Student: A methionine on one of the target's helices lies against the first helix of this 78-residue minibinder, and I'd like to understand the site around it. The target is a putative pre-16S rRNA nuclease from Chloroflexota.

Target sequence: MNKYPGKVMALDLGDTRIGIALSDATRTIAKAYQVIKRKSRAEDFARYQRIIDEQKVTLLVVGLPVRLDGTDSPQTAWVRDYTAELAANVSVPVALHDEALTTRAAESSLREMGIRGKKARQRVDAVAAALILQSFLDETAGKGASL

Starting binder: QSPNSFTFEEVKEYAKKAMTKIKEFIKEGKSITSVRAIVLGFEFIVDANIEDEEEKAISYKDVNRLKKLLKEYIKANQ

Folding the sequences together gives this model.
Amino acid sequence: MNKYPGKVMALDLGDTRIGIALSDATRTIAKAYQVIKRKSRAEDFARYQRIIDEQKVTLLVVGLPVRLDGTDSPQTAWVRDYTAELAANVSVPVALHDEALTTRAAESSLREMGIRGKKARQRVDAVAAALILQSFLDETAGKGASL
Amino acid sequence: QSPNSFTFEEVKEYAKKAMTKIKEFIKEGKSITSVRAIVLGFEFIVDANIEDEEEKAISYKDVNRLKKLLKEYIKANQ
Repeated sequence: MNKYPGKVMALDLGDTRIGIALSDATRTIAKAYQVIKRKSRAEDFARYQRIIDEQKVTLLVVGLPVRLDGTDSPQTAWVRDYTAELAANVSVPVALHDEALTTRAAESSLREMGIRGKKARQRVDAVAAALILQSFLDETAGKGASL
Repeated sequence: QSPNSFTFEEVKEYAKKAMTKIKEFIKEGKSITSVRAIVLGFEFIVDANIEDEEEKAISYKDVNRLKKLLKEYIKANQ
């Protein structure tokens, strides 16, 4: 008997790479999962669907990089458009989550551990995705805590 | 040999660095997001690079120590 809501997957859509994070089935803990190179939307959506199927994901979250003042940049608009197409092409609901500071935090923390350059770049995106996901889980757990 | 991979010995060295830095971040009052990033960063390095079950179990002791510090920091800041 499956009494859990299922895993949440988060995407950090970078310029050349996509950071991917997964939660546990209870939607409590986020974990960095993978970094993939960005290809065509169709190819990337197929890759997300394979992870969705294999990991039993029931919700996608996409990081939305708004400006610090809350307004859209060209990148913000691009992510909104990407996400609208994604929602039409995968088997699970898709939500946006605003986390303007997660990439900076990931980059700074990896740098402090002595991880720089190309090793850091691949890992920044995955950690940023995990921070986005954890923020989402914490926010929605607060709403569900009264249940 | 991949220039982007880590050996088990390198992972042990990064565990020490992560432990030092998380304690420094906590002492400096860094944001929970910044402190969590250290934990998630190290955990990802372990998961991506350590396949041997015994080495992974050793490395996860360090992951769990970092997670304990983060949990305590979160509680202290509620």

Tutor: That is the target's M113. The binder meets the site with its N-terminal loop and three helices, chiefly helix 2. All the structures and outcomes we discuss are computed predictions about the interface, with nothing measured.

Student: What does D to S at position 47, in helix 2, do?

Tutor: It is expected to hurt. Aspartate forms a salt bridge with the target's K31, while the short, neutral serine finds no lasting partner. The binder's Y60 also loses its hydrogen bond to that lysine. The starting design remains the current lead.

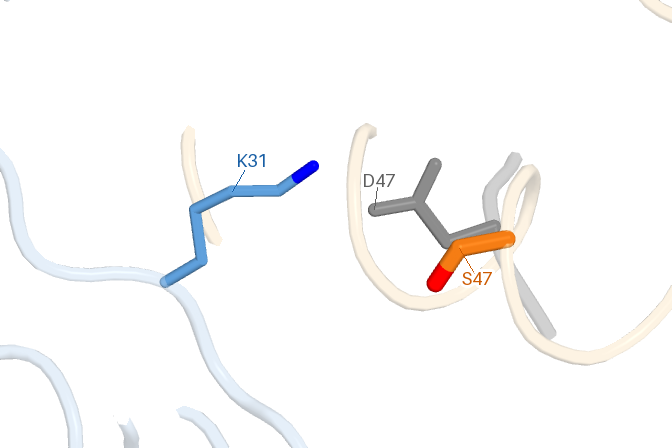
D to S at position 47 near the target's K31, with the old side chain gray, the new one orange and target residues blue. These views use one predicted model apiece and draw its polar contacts as dashes; the text goes by what most predictions agree on, which may be fewer bonds.

Student: How about F to Y at position 6, R to L at 36 and L to A at 40?

Tutor: Together they are expected to hurt badly. In the current lead, loop residue F6 rests on the target's K119 and R123. From helix 2, R36 pairs with the target's D138, and L40 covers its A130 and L131. This variant cannot be placed reliably, so the blame cannot be divided.

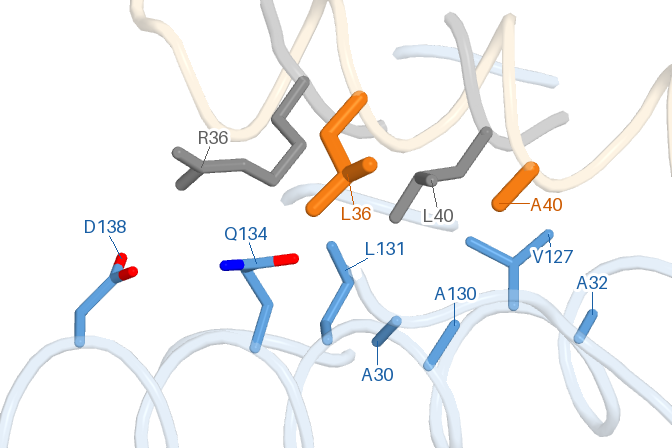
R to L at position 36 and L to A at 40, near the target's A130, L131 and D138.

Student: And N to L at position 4, K to V at 21 and S to E at 34?

Tutor: This set is expected to help greatly, and becomes the current lead. In the loop, leucine keeps asparagine's contact with the target's Q122 and the backbone hydrogen bond to its R123. It also reaches the target's K118 and K119, whose hydrocarbon stems plausibly suit it. In helix 1, valine still touches the target's E112 but gives up the salt bridge. In helix 2, position 34 loses a backbone hydrogen bond to the target's S109. No single mutation can take the credit.

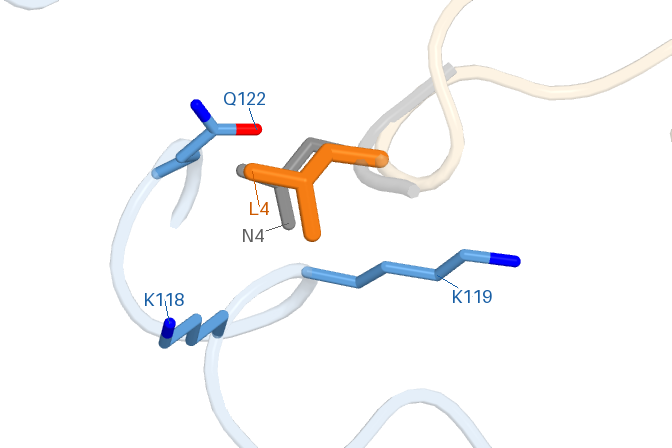
N to L at position 4, beside the target's K118, K119 and Q122.

Student: What follows from V to R at position 21?

Tutor: Arginine is expected to hurt, so valine stays. A salt bridge to the target's E112 returns, but the binder's Y14 loses contact with the target's G114. Perhaps the charge pair does not repay the cost of immobilizing a long side chain.

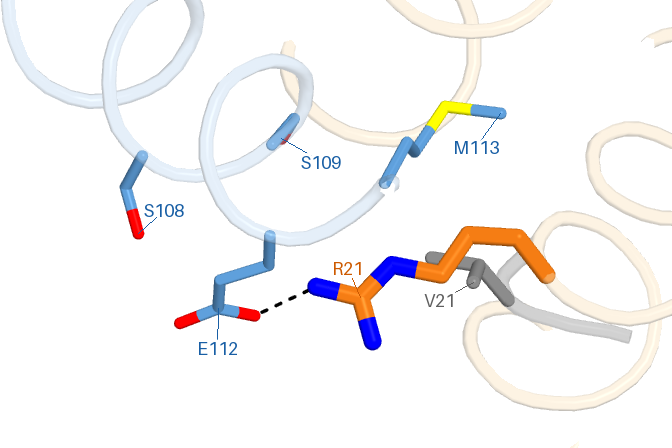
V to R at position 21, near the target's E112 and M113.

Student: What about L to S at position 4, E to L at 43 and F to I at 44?

Tutor: That variant is expected to hurt severely, and its binding geometry is uncertain. Besides the loop leucine, it removes helix 2's E43, which pairs with the target's K31, and the F44 ring, which nestles among the target's A32, Y33, R123 and A126. Any of these losses could matter.

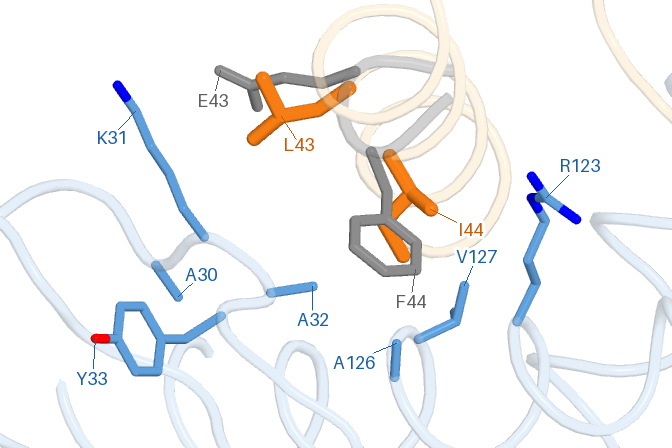
F to I at position 44 and E to L at 43, near the target's K31, Y33 and R123.

Student: And I to V at position 38, in helix 2?

Tutor: This is expected to help, and valine joins the current lead. Isoleucine presses against the target's S109 and M113. Valine only grazes them, and the binder's V21 now reaches that methionine. A smaller side chain may let its neighbours settle closer.

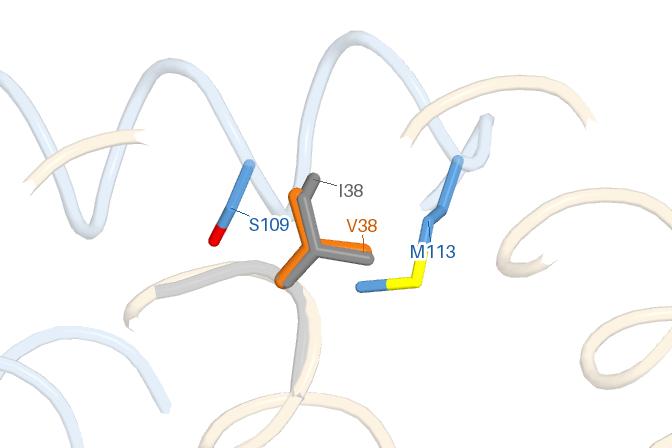
I to V at position 38, beside the target's S109 and M113.

Student: How does R to S at position 36 fare?

Tutor: It is expected to hurt a great deal. Arginine lies along the target's L131 and Q134 and forms a salt bridge with its D138. Serine loses the bridge and hardly reaches the others, suggesting that both length and charge matter.

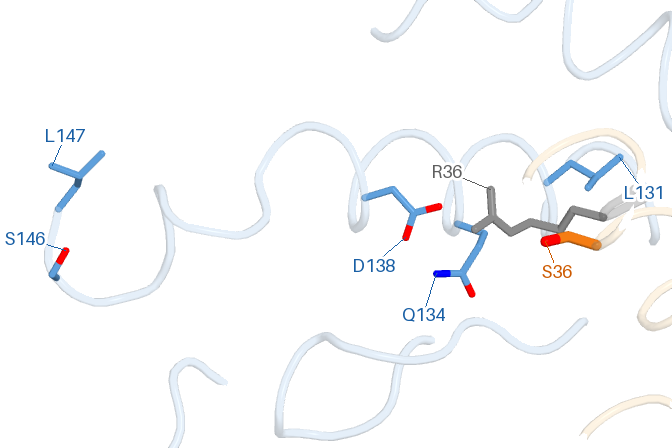
R to S at position 36, near the target's L131, Q134 and D138.

Student: Suppose we take L to N at position 4, G to N at 41 and K to M at 67?

Tutor: The combination is expected to hurt. Position 4 gains a hydrogen bond to the target's Q122 but leaves its K118. In helix 2, N41 adds hydrogen bonds to the target's A106 backbone and S109, while the binder's I45 parts from the target's I115. Position 67, in helix 3, has no stable contact either way. The individual effects are entangled.

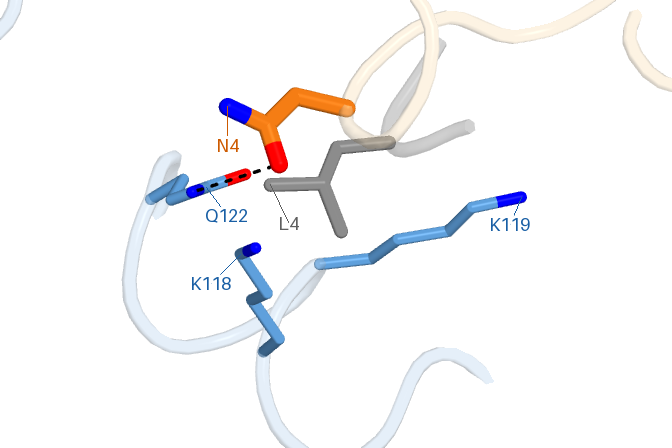
L to N at position 4, beside the target's K118, K119 and Q122.

Student: What of A to Y at position 18, F to I at 44 and K to V at 67?

Tutor: These are expected to hurt heavily, and no dependable bound arrangement emerges. Helix 1's A18 sits against the target's M113, where tyrosine may be too bulky. The F44 ring is missing again too, so either could be responsible.

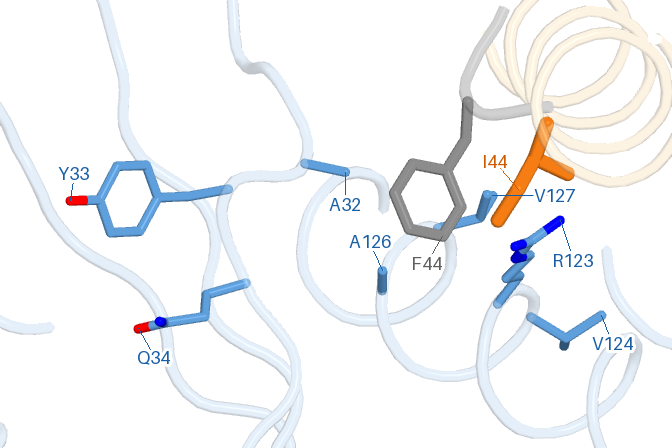
F to I at position 44, among the target's A32, Y33, R123 and A126.

Student: And E to Q at position 28?

Tutor: Little change is expected. Neither side chain at this helix 1 position engages the target, and the current lead stands.

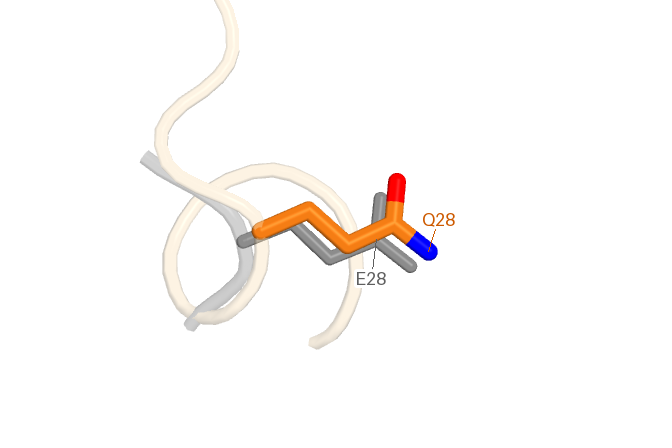
E to Q at position 28, with no target residue near enough to draw.

Student: What about E to K at position 54?

Tutor: It is expected to make no real difference. This helix 3 position has no persistent target contact with either charge, so glutamate stays.

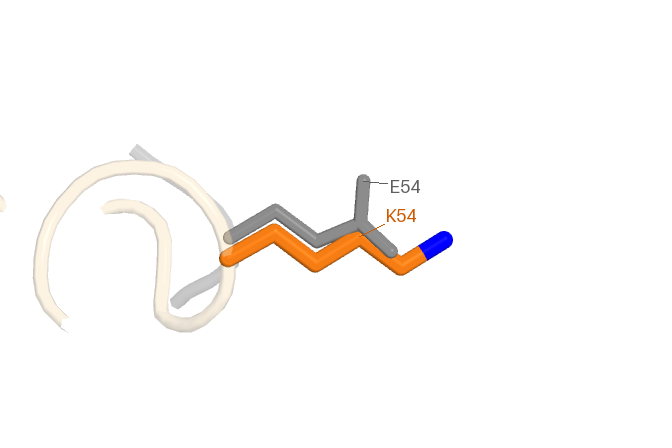
E to K at position 54, with no target residue within drawing range.

Student: Then F to Y at position 6, K to I at 17 and D to E at 47?

Tutor: They are expected to hurt sharply. In the current lead, F6 touches the target's I115, K119 and R123, helix 1's K17 lies on its M113, and D47 pairs with its K31. Without a trustworthy placement of the variant, contacts cannot explain the result.

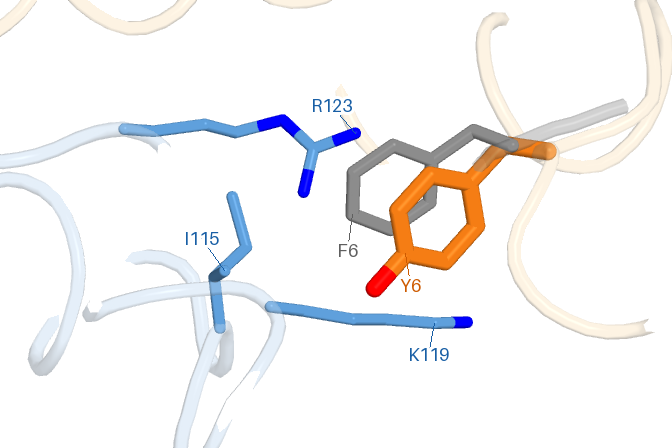
F to Y at position 6, overlaid on the earlier design's pose near the target's I115, K119 and R123.

Student: What does G to N at position 41 do alone?

Tutor: By itself it is expected to hurt. Glycine only skims the target's M113 and V127. Asparagine hydrogen-bonds to the target's A106 backbone and S109 and touches its L110 and V127, yet the binder's I45 again loses the target's I115. The amide may be large enough to disturb the nearby fit.

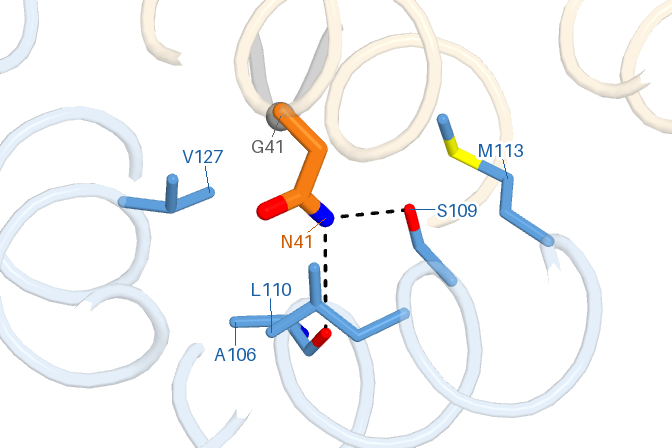
G to N at position 41, among the target's A106, S109, L110 and V127.

Student: And F to K at position 6, A to I at 18 and E to A at 43?

Tutor: This variant is expected to hurt greatly, and how it would sit is unclear. It removes the loop's aromatic ring, adds bulk beside the target's M113 and deletes a charge partner for its K31. Each is a plausible cause.

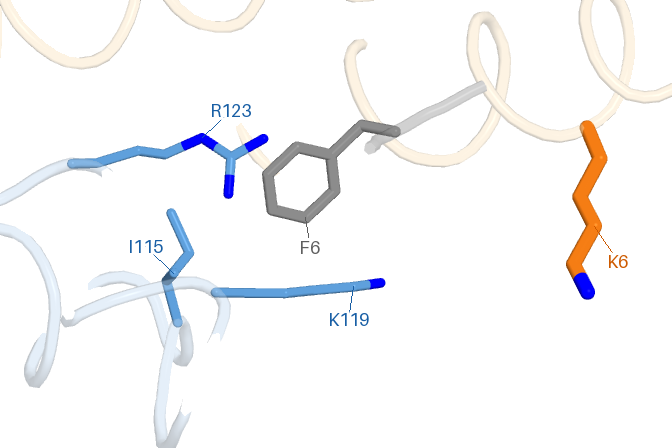
F to K at position 6, overlaid on the earlier design's pose near the target's I115, K119 and R123.

Student: How about L to V at position 4, F to W at 6 and F to Y at 44?

Tutor: They are expected to hurt a lot, although each looks conservative. Valine touches the target's K119 but loses its K118, Q122 and the backbone hydrogen bond to R123. Tryptophan loses the target's I115, as does the binder's I45. Tyrosine keeps most of phenylalanine's contacts. That hints at trouble in the loop, without isolating it.

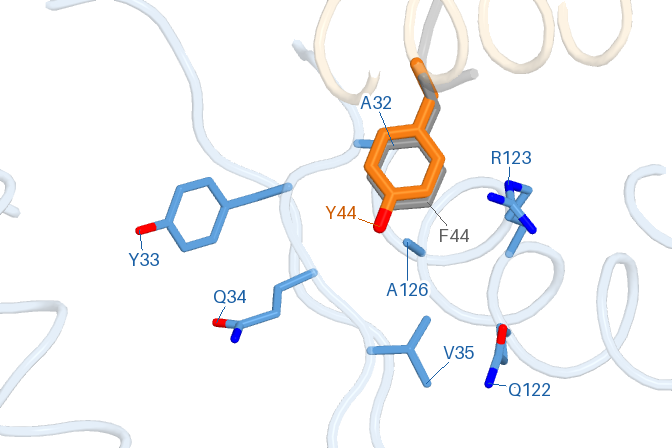
F to Y at position 44, among the target's A32, Y33, R123 and A126.

Student: What happens with G to S at position 41?

Tutor: Serine is expected to help, and enters the current lead. Unlike glycine, it hydrogen-bonds to the target's S109 and leans on its L110. The binder's F42 gains the target's M113, and I45 keeps its contact. Serine seems to offer some of asparagine's interactions at a size that fits.

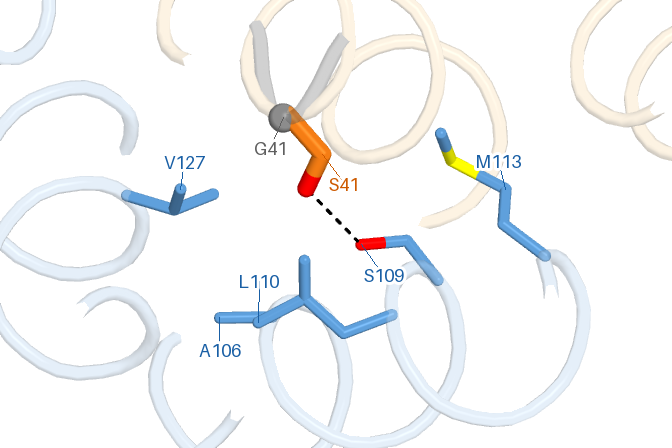
G to S at position 41, near the target's S109, L110 and M113.

Student: And A to W at position 37?

Tutor: Tryptophan is expected to hurt severely. In helix 2, alanine tucks against the target's A105 and L131, with a backbone hydrogen bond to its S109. The variant has no reliable placement, probably because so close an approach leaves no room for the rings.

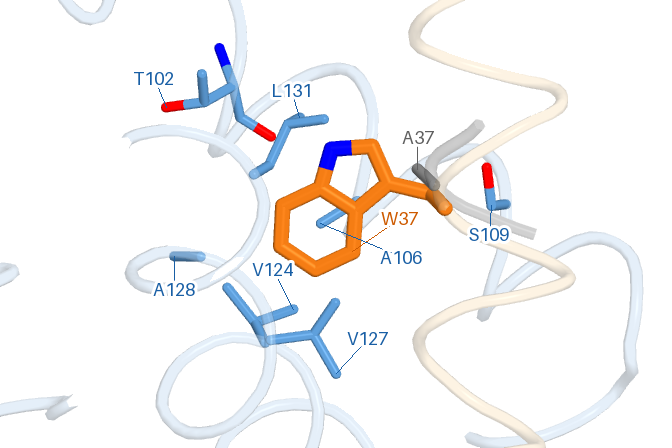
A to W at position 37, near the target's S109, V127 and L131.

Student: Which design comes out best overall?

Tutor: The current lead, carrying L4, V21, E34, V38 and S41. Its interface is confidently modelled, and it is predicted to bind far better than the start.

Final binder: QSPLSFTFEEVKEYAKKAMTVIKEFIKEGKSITEVRAVVLSFEFIVDANIEDEEEKAISYKDVNRLKKLLKEYIKANQ

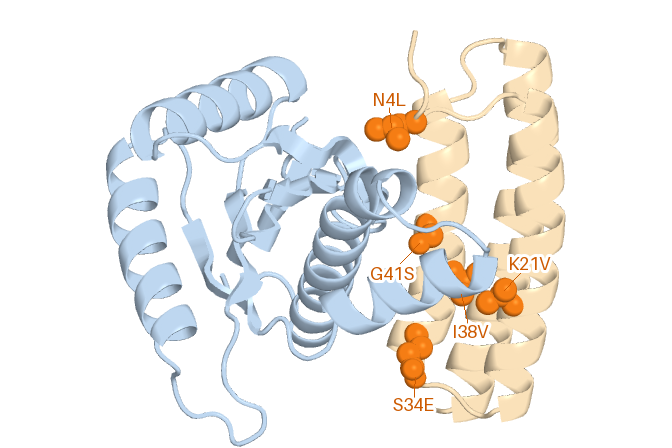
The final complex, with the target pale blue, the binder pale orange and side chains that differ from the start as orange spheres.

Student: So what does this target want from a binder?

Tutor: The predictions favor a long, positive R36 facing the target's D138, and an acidic D47 facing its K31. Between them, helix 2 does best with compact side chains: alanine at 37, valine at 38 and a hydrogen-bonding serine at 41. Beside the target's E112 and M113, position 21 prefers valine to arginine.

The modelled interface also rests on the binder's nonpolar L4 and L40, aromatic F6 and F44, small A18 and acidic E43, though these change only in combinations. The predictions argue against tryptophan at 37, asparagine at 41 and trimming 36 or 47 to serine. An added hydrogen bond or salt bridge appears worthwhile only when the surrounding fit survives.